Interviewer: The site on this target, an NYN domain-containing protein from Cyanobacteriota, is a mostly helical surface where greasy side chains lie right beside charged ones. How does a small binder satisfy both? These are the sequences.

Target: MQQQLAALKRLTSVPAKTGRGRVAIFIDGANLFYAIGELGIRIDYTKFLKYLVGDDTLFRAIYYTGVEAADEKQRGFLLWMRHHGFRVVSKPVLQRPDGSKKANLDVEMAMDIVSLAGQYDTVVLVGGDGDLACALHKVSDCRARVEVVSLRSMTSEALIDVADSYVDLEEIKGKICKV

Starting minibinder, 66 residues: NSSNSEAEAKAESYRRQLETVLEKFKALLKNGKDMDPETFSREMDSLVAEYIALKRKLAEVEAALQ

Predicted structure:
Amino acid sequence: MQQQLAALKRLTSVPAKTGRGRVAIFIDGANLFYAIGELGIRIDYTKFLKYLVGDDTLFRAIYYTGVEAADEKQRGFLLWMRHHGFRVVSKPVLQRPDGSKKANLDVEMAMDIVSLAGQYDTVVLVGGDGDLACALHKVSDCRARVEVVSLRSMTSEALIDVADSYVDLEEIKGKICKV
Amino acid sequence: NSSNSEAEAKAESYRRQLETVLEKFKALLKNGKDMDPETFSREMDSLVAEYIALKRKLAEVEAALQ
């Protein structure tokens, strides 16, 4: 049943074999940070962007992260990202007693996904947060192709269920890691 | 400079309004399955429109501060 429904959804929502059109990429920086730590790799973000876009057209790539005021290495990294094809959306990390962040980055990412609908043909979510499934479902109903790229162990089933394609970071780590 | 001070106050007001919109959007996403689907869709479209308008207004003010 579930496999049959997923296959049917792909047949009805996937456009012809001409490609993925305009690709919008939304990256959950914290999720990716912990995922690459789990995998024991360092990402080459130029290779990663090229992998995610493939032979299609990049509409926009957005990297979402919390920032700490005194972290010079992070600041340098984010500047590099801005010069290498990424927009950066950042908010200060507010230290809580439990270490939690006080940023609506996941909500802001969901809003960006939905508000840009119609300007892209394919959404790529690099992240595993099931709270984003509602946003992906919305744009799928607007005929966008939905792709999710994340570490399997850190990925909500809700995201896999809404995705037209799911890619486990472990399976592609050799294509996107620094040498 | 009182002109820059007014522009910075306006920018901060837009930023606070954007945060309010995002909090409402978060609540809508969390509570939407208990809502009438037509009402949910209208509220989502309204919040998205407000978000887009506020982002444009903020961008205009920030450009003027440069």
């Amino acid at each position: 049943m579930q496999q049959q429904l997923a296959a049917l959804k792909r047949l009805t929502s996937v456009p012809a074999k001409t490609g993925r059109g305009r690709v919008a990429i939304f990256i959950d920086g914290a999720n990716l940070f912990y995922a690459i730590g789990e995998l024991g790799i360092r990402i080459d973000y130029t290779k990663f962007l090229k992998y995610l876009v493939g032979d299609d057209t990049l509409f926009r790539a957005i990297y979402y992260t919390g920032v700490e005021a005194a972290d010079e290495k992070q600041r340098g990294f984010l500047l590099w990202m801005r010069h290498h094809g990424f927009r950066v959306v950042s908010k200060p990390v507010l230290q809580r007693p439990d270490g939690s962040k006080k940023a609506n980055l996941d909500v802001e990412m969901a809003m960006d996904i939905v508000s840009l609908a119609g300007q892209y043909d394919t959404v790529v979510l690099v992240g595993g947060d099931g709270d984003l499934a509602c946003a992906l479902h919305k744009v799928s109903d607007c005929r966008a192709r939905v792709e999710v790229v994340s570490l399997r162990s850190m990925t909500s089933e809700a995201l896999i269920d809404v995705a037209d394609s799911y890619v486990d970071l472990e399976e592609i780590k050799g294509k996107i890691c620094k040498v | 400079n009182s002109s820059n001070s007014e522009a910075e106050a306006k920018a901060e007001s837009y930023r606070r309004q954007l945060e309010t919109v995002l909090e409402k959007f978060k609540a809508l996403l969390k509570n939407g399955k208990d809502m009438d689907p037509e009402t949910f869709s209208r509220e989502m479209d309204s919040l998205v429109a407000e978000y887009i308008a506020l982002k444009r207004k903020l961008a205009e003010v920030e450009a003027a501060l440069q």

Designer: It starts with two helices against the site. The first faces the target's V107, A110, M111 and C134, with polar links to K91 and N104, while the second reaches M111, D112, S115 and K138. Every structure and effect here comes from computation, and none from experiment. Each variant is built on the best design so far, the reference, and compared with it.

Interviewer: Take L22→I. In the binder's first helix, L22 rests against the target's V107, E108 and M111. What happens?

Designer: The variant underperforms in silico by a wide margin, and no reliable bound arrangement emerges. Isoleucine is as greasy as leucine but branches closer to the backbone, so shape probably matters here.

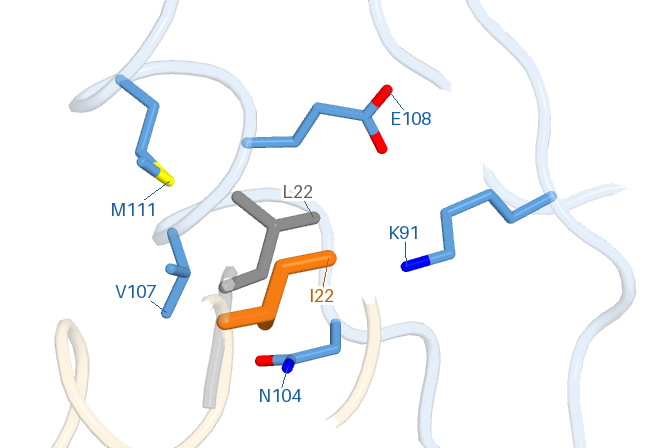
L22→I near the target's K91, N104, V107, E108 and M111, with the old side chain gray, the new one orange and target residues blue. In every panel, a dashed line is a polar contact in that particular model; only those that persist from model to model count as bonds in the text.

Interviewer: And S13→N? S13 lies earlier in that helix and has no lasting contact with the target.

Designer: It comes out level with the reference. Asparagine finds no steady partner either, as one might expect of a position outside the interface. S13 stays.

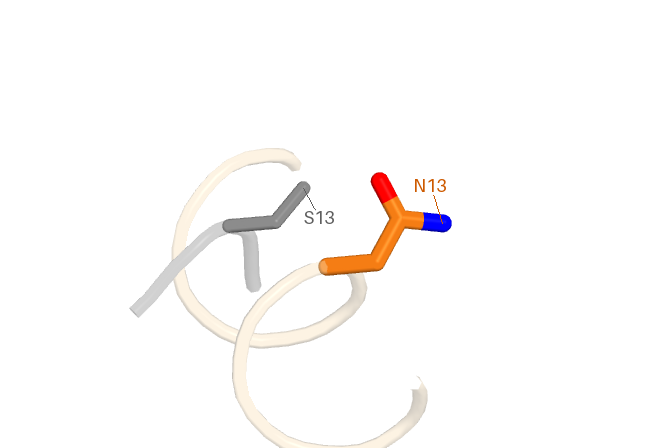
S13→N, with no target residue near enough to be drawn.

Interviewer: What about F25→R? The binder's F25, also in the first helix, lies on the target's V107, A110 and M111.

Designer: That underperforms badly in silico, and the complex cannot be placed with confidence. Those target side chains are all nonpolar, so they presumably offer a charged group nothing to make up for the water it must shed.

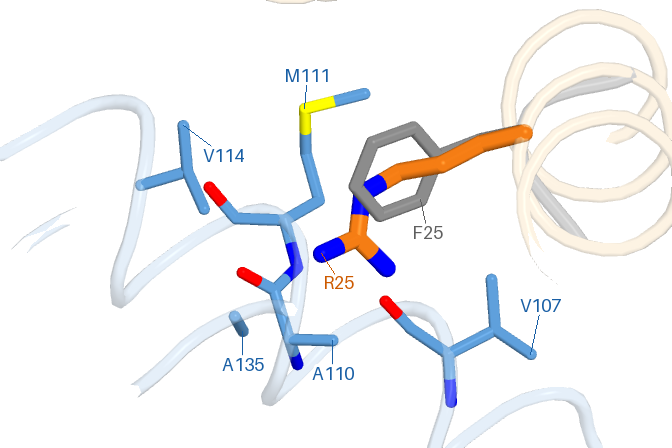
F25→R laid onto the earlier design's pose, by the target's V107, A110, M111, V114 and A135.

Interviewer: Then F25→K, replacing the same ring on the same patch?

Designer: Lysine also falls far below the reference, again without a dependable pose. It is slimmer than arginine, but likely has the same trouble: a flexible, charged chain stands in poorly for a broad hydrophobic face.

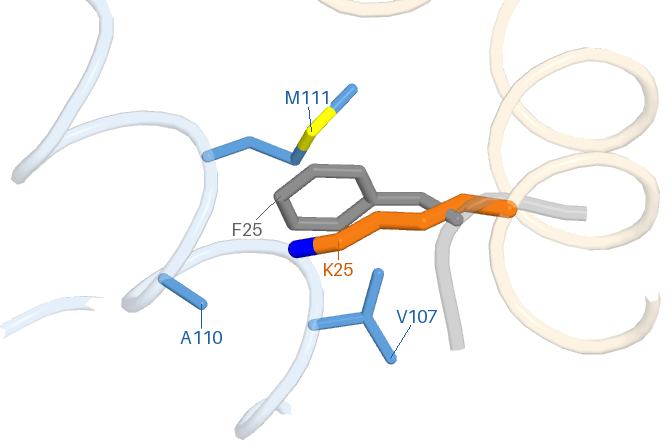
F25→K beside the target's V107, A110 and M111.

Interviewer: How does L22→R fare, in place of the leucine against V107, E108 and M111?

Designer: It plainly underperforms in silico. R22 keeps V107, forms a salt bridge with E108 and hydrogen-bonds to the backbone of the target's N104. But it leaves M111 and brings positive charge close to the target's K91. The binder's E23 also loses its hydrogen bond to N104, and its V48 comes off M111. The new polar links apparently do not repay those costs.

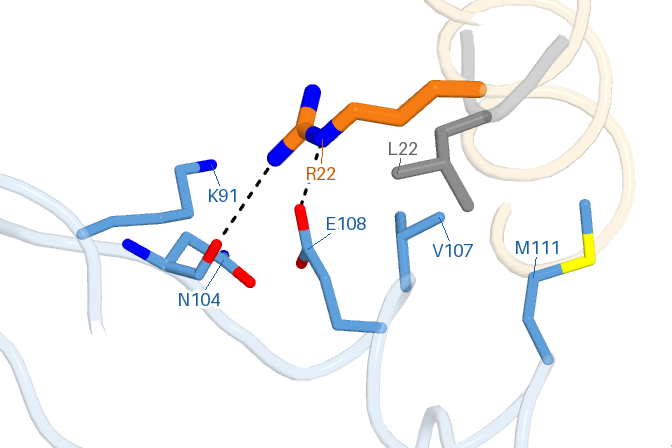
L22→R among the target's K91, N104, V107, E108 and M111.

Interviewer: And L22→E, giving that leucine's place the opposite charge?

Designer: The drop is large. E22 still touches V107, but it has lost M111 and sits near the target's E108, which probably repels it. Elsewhere, the link from the binder's E23 to N104 goes, as does the contact of its I52 with S115. Leucine remains.

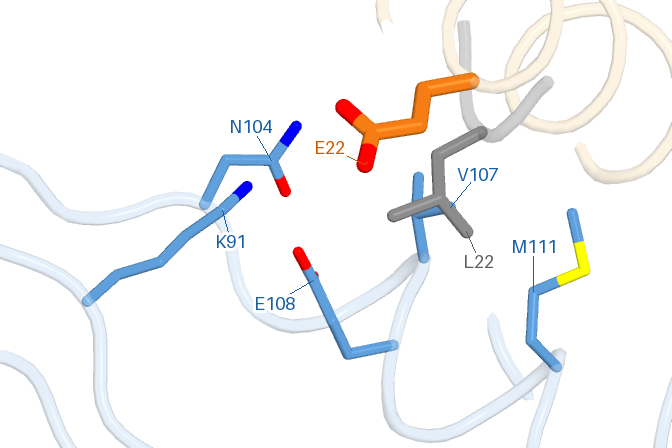
L22→E with the target's K91, N104, V107, E108 and M111.

Interviewer: In the binder's second helix, I52 leans on the target's S115. What does I52→R do?

Designer: This one outperforms the reference in silico and replaces it. R52 still lies against S115 and adds a hydrogen bond to its backbone. Arginine offers both a carbon stem for packing and a tip that donates hydrogen bonds, which seems to suit this polar spot. The binder's E19 now sits near the like-charged E108, yet the design comes out ahead.

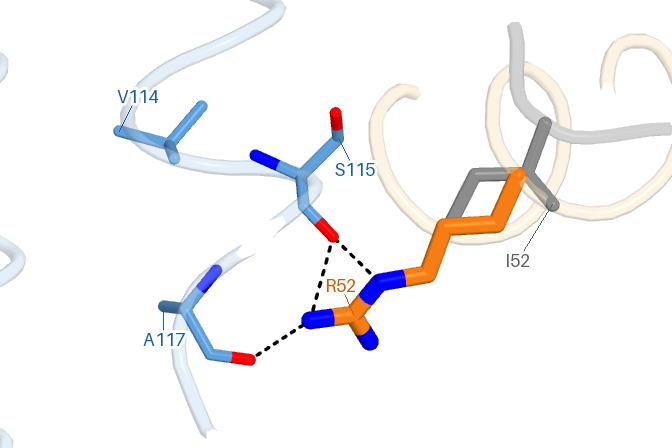
I52→R near the target's V114, S115 and A117.

Interviewer: With R52 in place, consider V48→T + Y51→R, both in the second helix. V48 touches the target's M111, V114 and S115, while Y51 covers M111 and hydrogen-bonds to D112.

Designer: Together they clearly underperform in silico. T48 keeps valine's contacts, and R51 stays on M111 while forming salt bridges with E108 and D112. The binder's S41 even gains a hydrogen bond to K138. However, R52 loses its hold on S115. That may be the cost, or it may be the added polarity around M111; the two swaps cannot be judged separately.

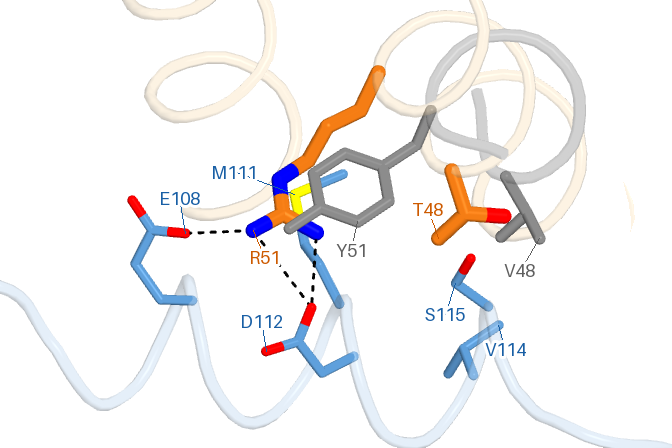
V48→T + Y51→R against the target's E108, M111, D112, V114 and S115.

Interviewer: What of Y51→I alone, replacing the tyrosine that spans M111 and D112?

Designer: It does much worse than the reference. I51 touches M111 but cannot hydrogen-bond to D112, and the whole binder shifts. Its L29 picks up A110, and its F40 and S41 meet K138, while L22 leaves V107 and E19 loses its salt bridge to K91. Tyrosine's long ring may help seat the binder in a way a short, branched side chain cannot.

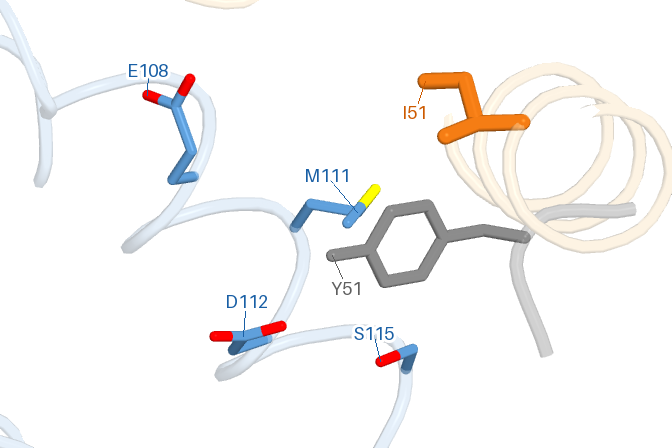
Y51→I by the target's E108, M111, D112 and S115.

Interviewer: Back in the first helix, K26 rests on the target's V107 and L29 on its C134. How does K26→M + L29→F turn out?

Designer: The pair underperforms heavily in silico. M26 still meets V107 and F29 still meets C134, so the contacts do not explain the loss, and neither swap can be singled out. More hydrophobic bulk is evidently no guarantee of a better fit.

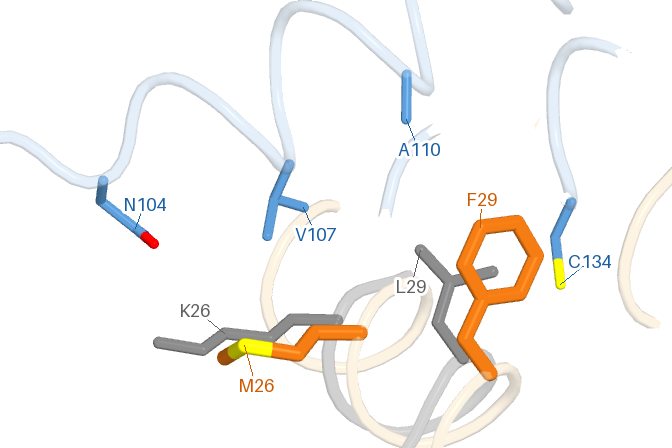
K26→M + L29→F near the target's N104, V107, A110 and C134.

Interviewer: The binder's L47, in the second helix, only grazes the target's M111. What about L47→M?

Designer: There is no appreciable change. Methionine brushes M111 just as lightly, suggesting that this position contributes little to the interface. The reference keeps leucine.

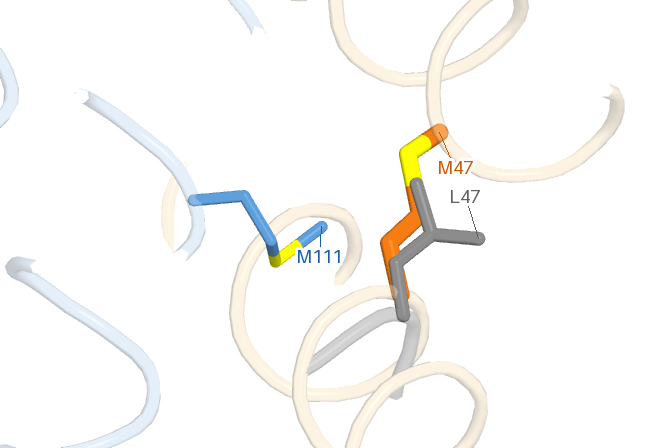
L47→M beside the target's M111.

Interviewer: And M44→Q + L47→V? That changes the same leucine, along with a second-helix methionine lying against the target's K138.

Designer: The variant roughly ties with the reference and is not carried forward. Q44 keeps the packing against K138 and adds a hydrogen bond to it, while V47 hardly reaches M111. An exposed hydrogen bond may be worth little, since water can satisfy the same groups.

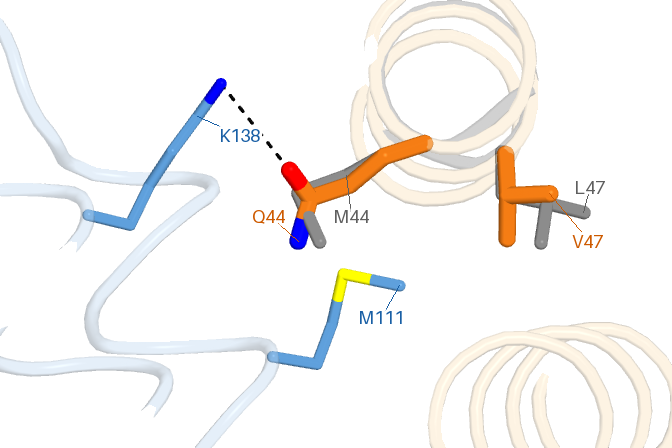
M44→Q + L47→V with the target's M111 and K138, the old binder laid onto the new pose.

Interviewer: Now D45→E + Y51→R. The binder's D45, in the second helix, has a salt bridge to K138, and Y51 sits on M111 and bonds to D112.

Designer: In silico, this underperforms severely. E45 keeps the charge but has no steady target contact. R51 again pairs with E108 and D112 and touches M111, and again R52 loses its backbone hydrogen bond to S115. The binder's L22 also comes off M111, and its K26 nears the target's like-charged K102. Either swap could be responsible, though both variants carrying R51 have fallen short despite its salt bridges.

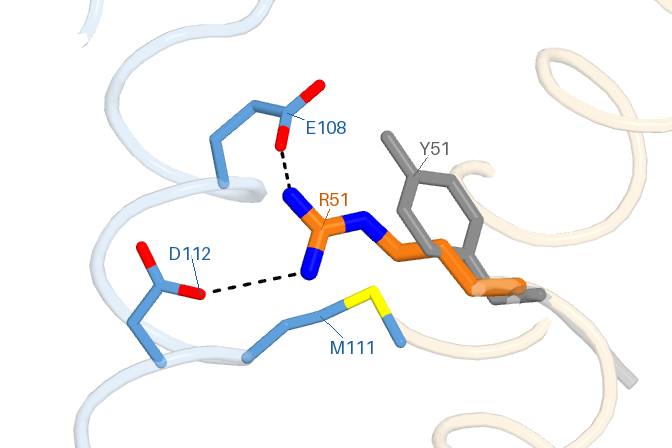
Y51→R near the target's E108, M111 and D112, the old binder laid onto the new pose.

Interviewer: What does S41→D + V48→A give? Both are in the second helix, where S41 scarcely reaches the target's K138 and V48 touches M111, V114 and S115.

Designer: It outperforms in silico and becomes the reference, with R52 retained. D41 forms a salt bridge with K138, joining D45 at that lysine, while the smaller A48 touches only S115. The added charge pairing could be the gain, or alanine could let the helix settle more comfortably. Neither swap appears alone, so the credit belongs to the pair.

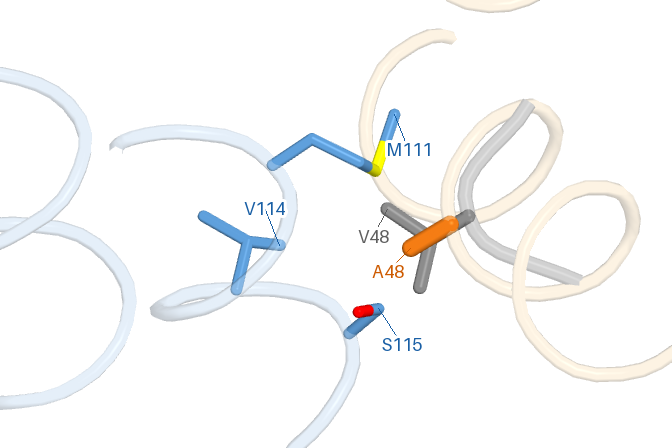
V48→A by the target's M111, V114 and S115.

Interviewer: On that design, the binder's F25 lies over A110 and M111. How about F25→I?

Designer: It trails the reference by a long way. I25 touches V107 and M111 but not A110, and other binder contacts go too: L22 with M111, L29 with C134 and M44 with K138. Isoleucine is uncharged, so charge cannot be the whole story at this position. Taken with arginine and lysine, it suggests that the ring's size and flat shape matter.

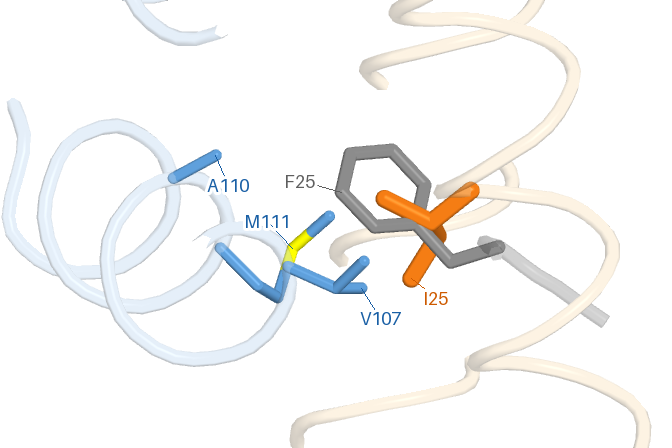
F25→I against the target's V107, A110 and M111.

Interviewer: And L22→K, where leucine still meets V107, E108 and M111?

Designer: Lysine underperforms sharply in silico. K22 keeps only M111 and forms no salt bridge with E108. Like the other replacements here, it seems unable to reproduce leucine's fit across the patch. Arginine's polar links may be why that swap costs less.

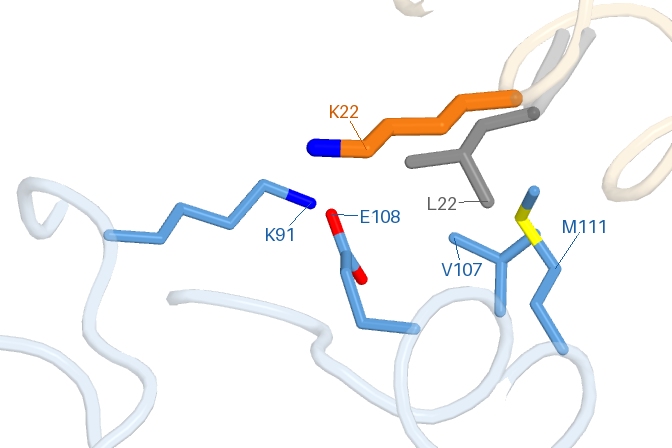
L22→K among the target's K91, V107, E108 and M111.

Interviewer: Which design is best overall?

Designer: The one carrying S41→D + V48→A + I52→R. It far outperforms the starting design in silico, and its interface is modelled with confidence, although whether it really binds is unknown.

Its sequence: NSSNSEAEAKAESYRRQLETVLEKFKALLKNGKDMDPETFDREMDSLAAEYRALKRKLAEVEAALQ

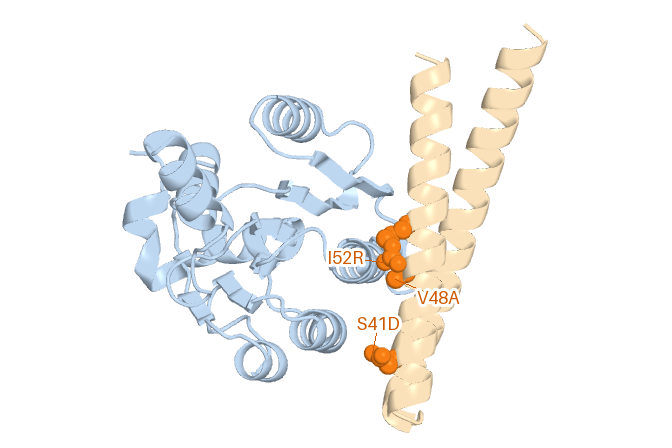
The whole final complex, with the target pale blue, the binder pale orange and side chains that differ from the start as orange spheres.

Interviewer: So what does this target want from a binder?

Designer: The predictions favor a closely fitted hydrophobic center: leucine at binder position 22, phenylalanine at 25 and tyrosine at 51, all meeting the target's M111. Beside them, K26 on V107 and L29 on C134 are best kept, though the evidence covers them only as a pair. Toward the edges, the predictions favor arginine at 52 for the backbone of S115, and aspartates at 41 and 45 for K138, with the one at 41 accompanied by a small alanine at 48. Positions 13, 44 and 47 look tolerant of the swaps tried.

They disfavor charge or isoleucine at 22 and 25, and giving up the ring at 51. Here, salt bridges gained by replacing a well-fitted central side chain do not come with better predicted binding.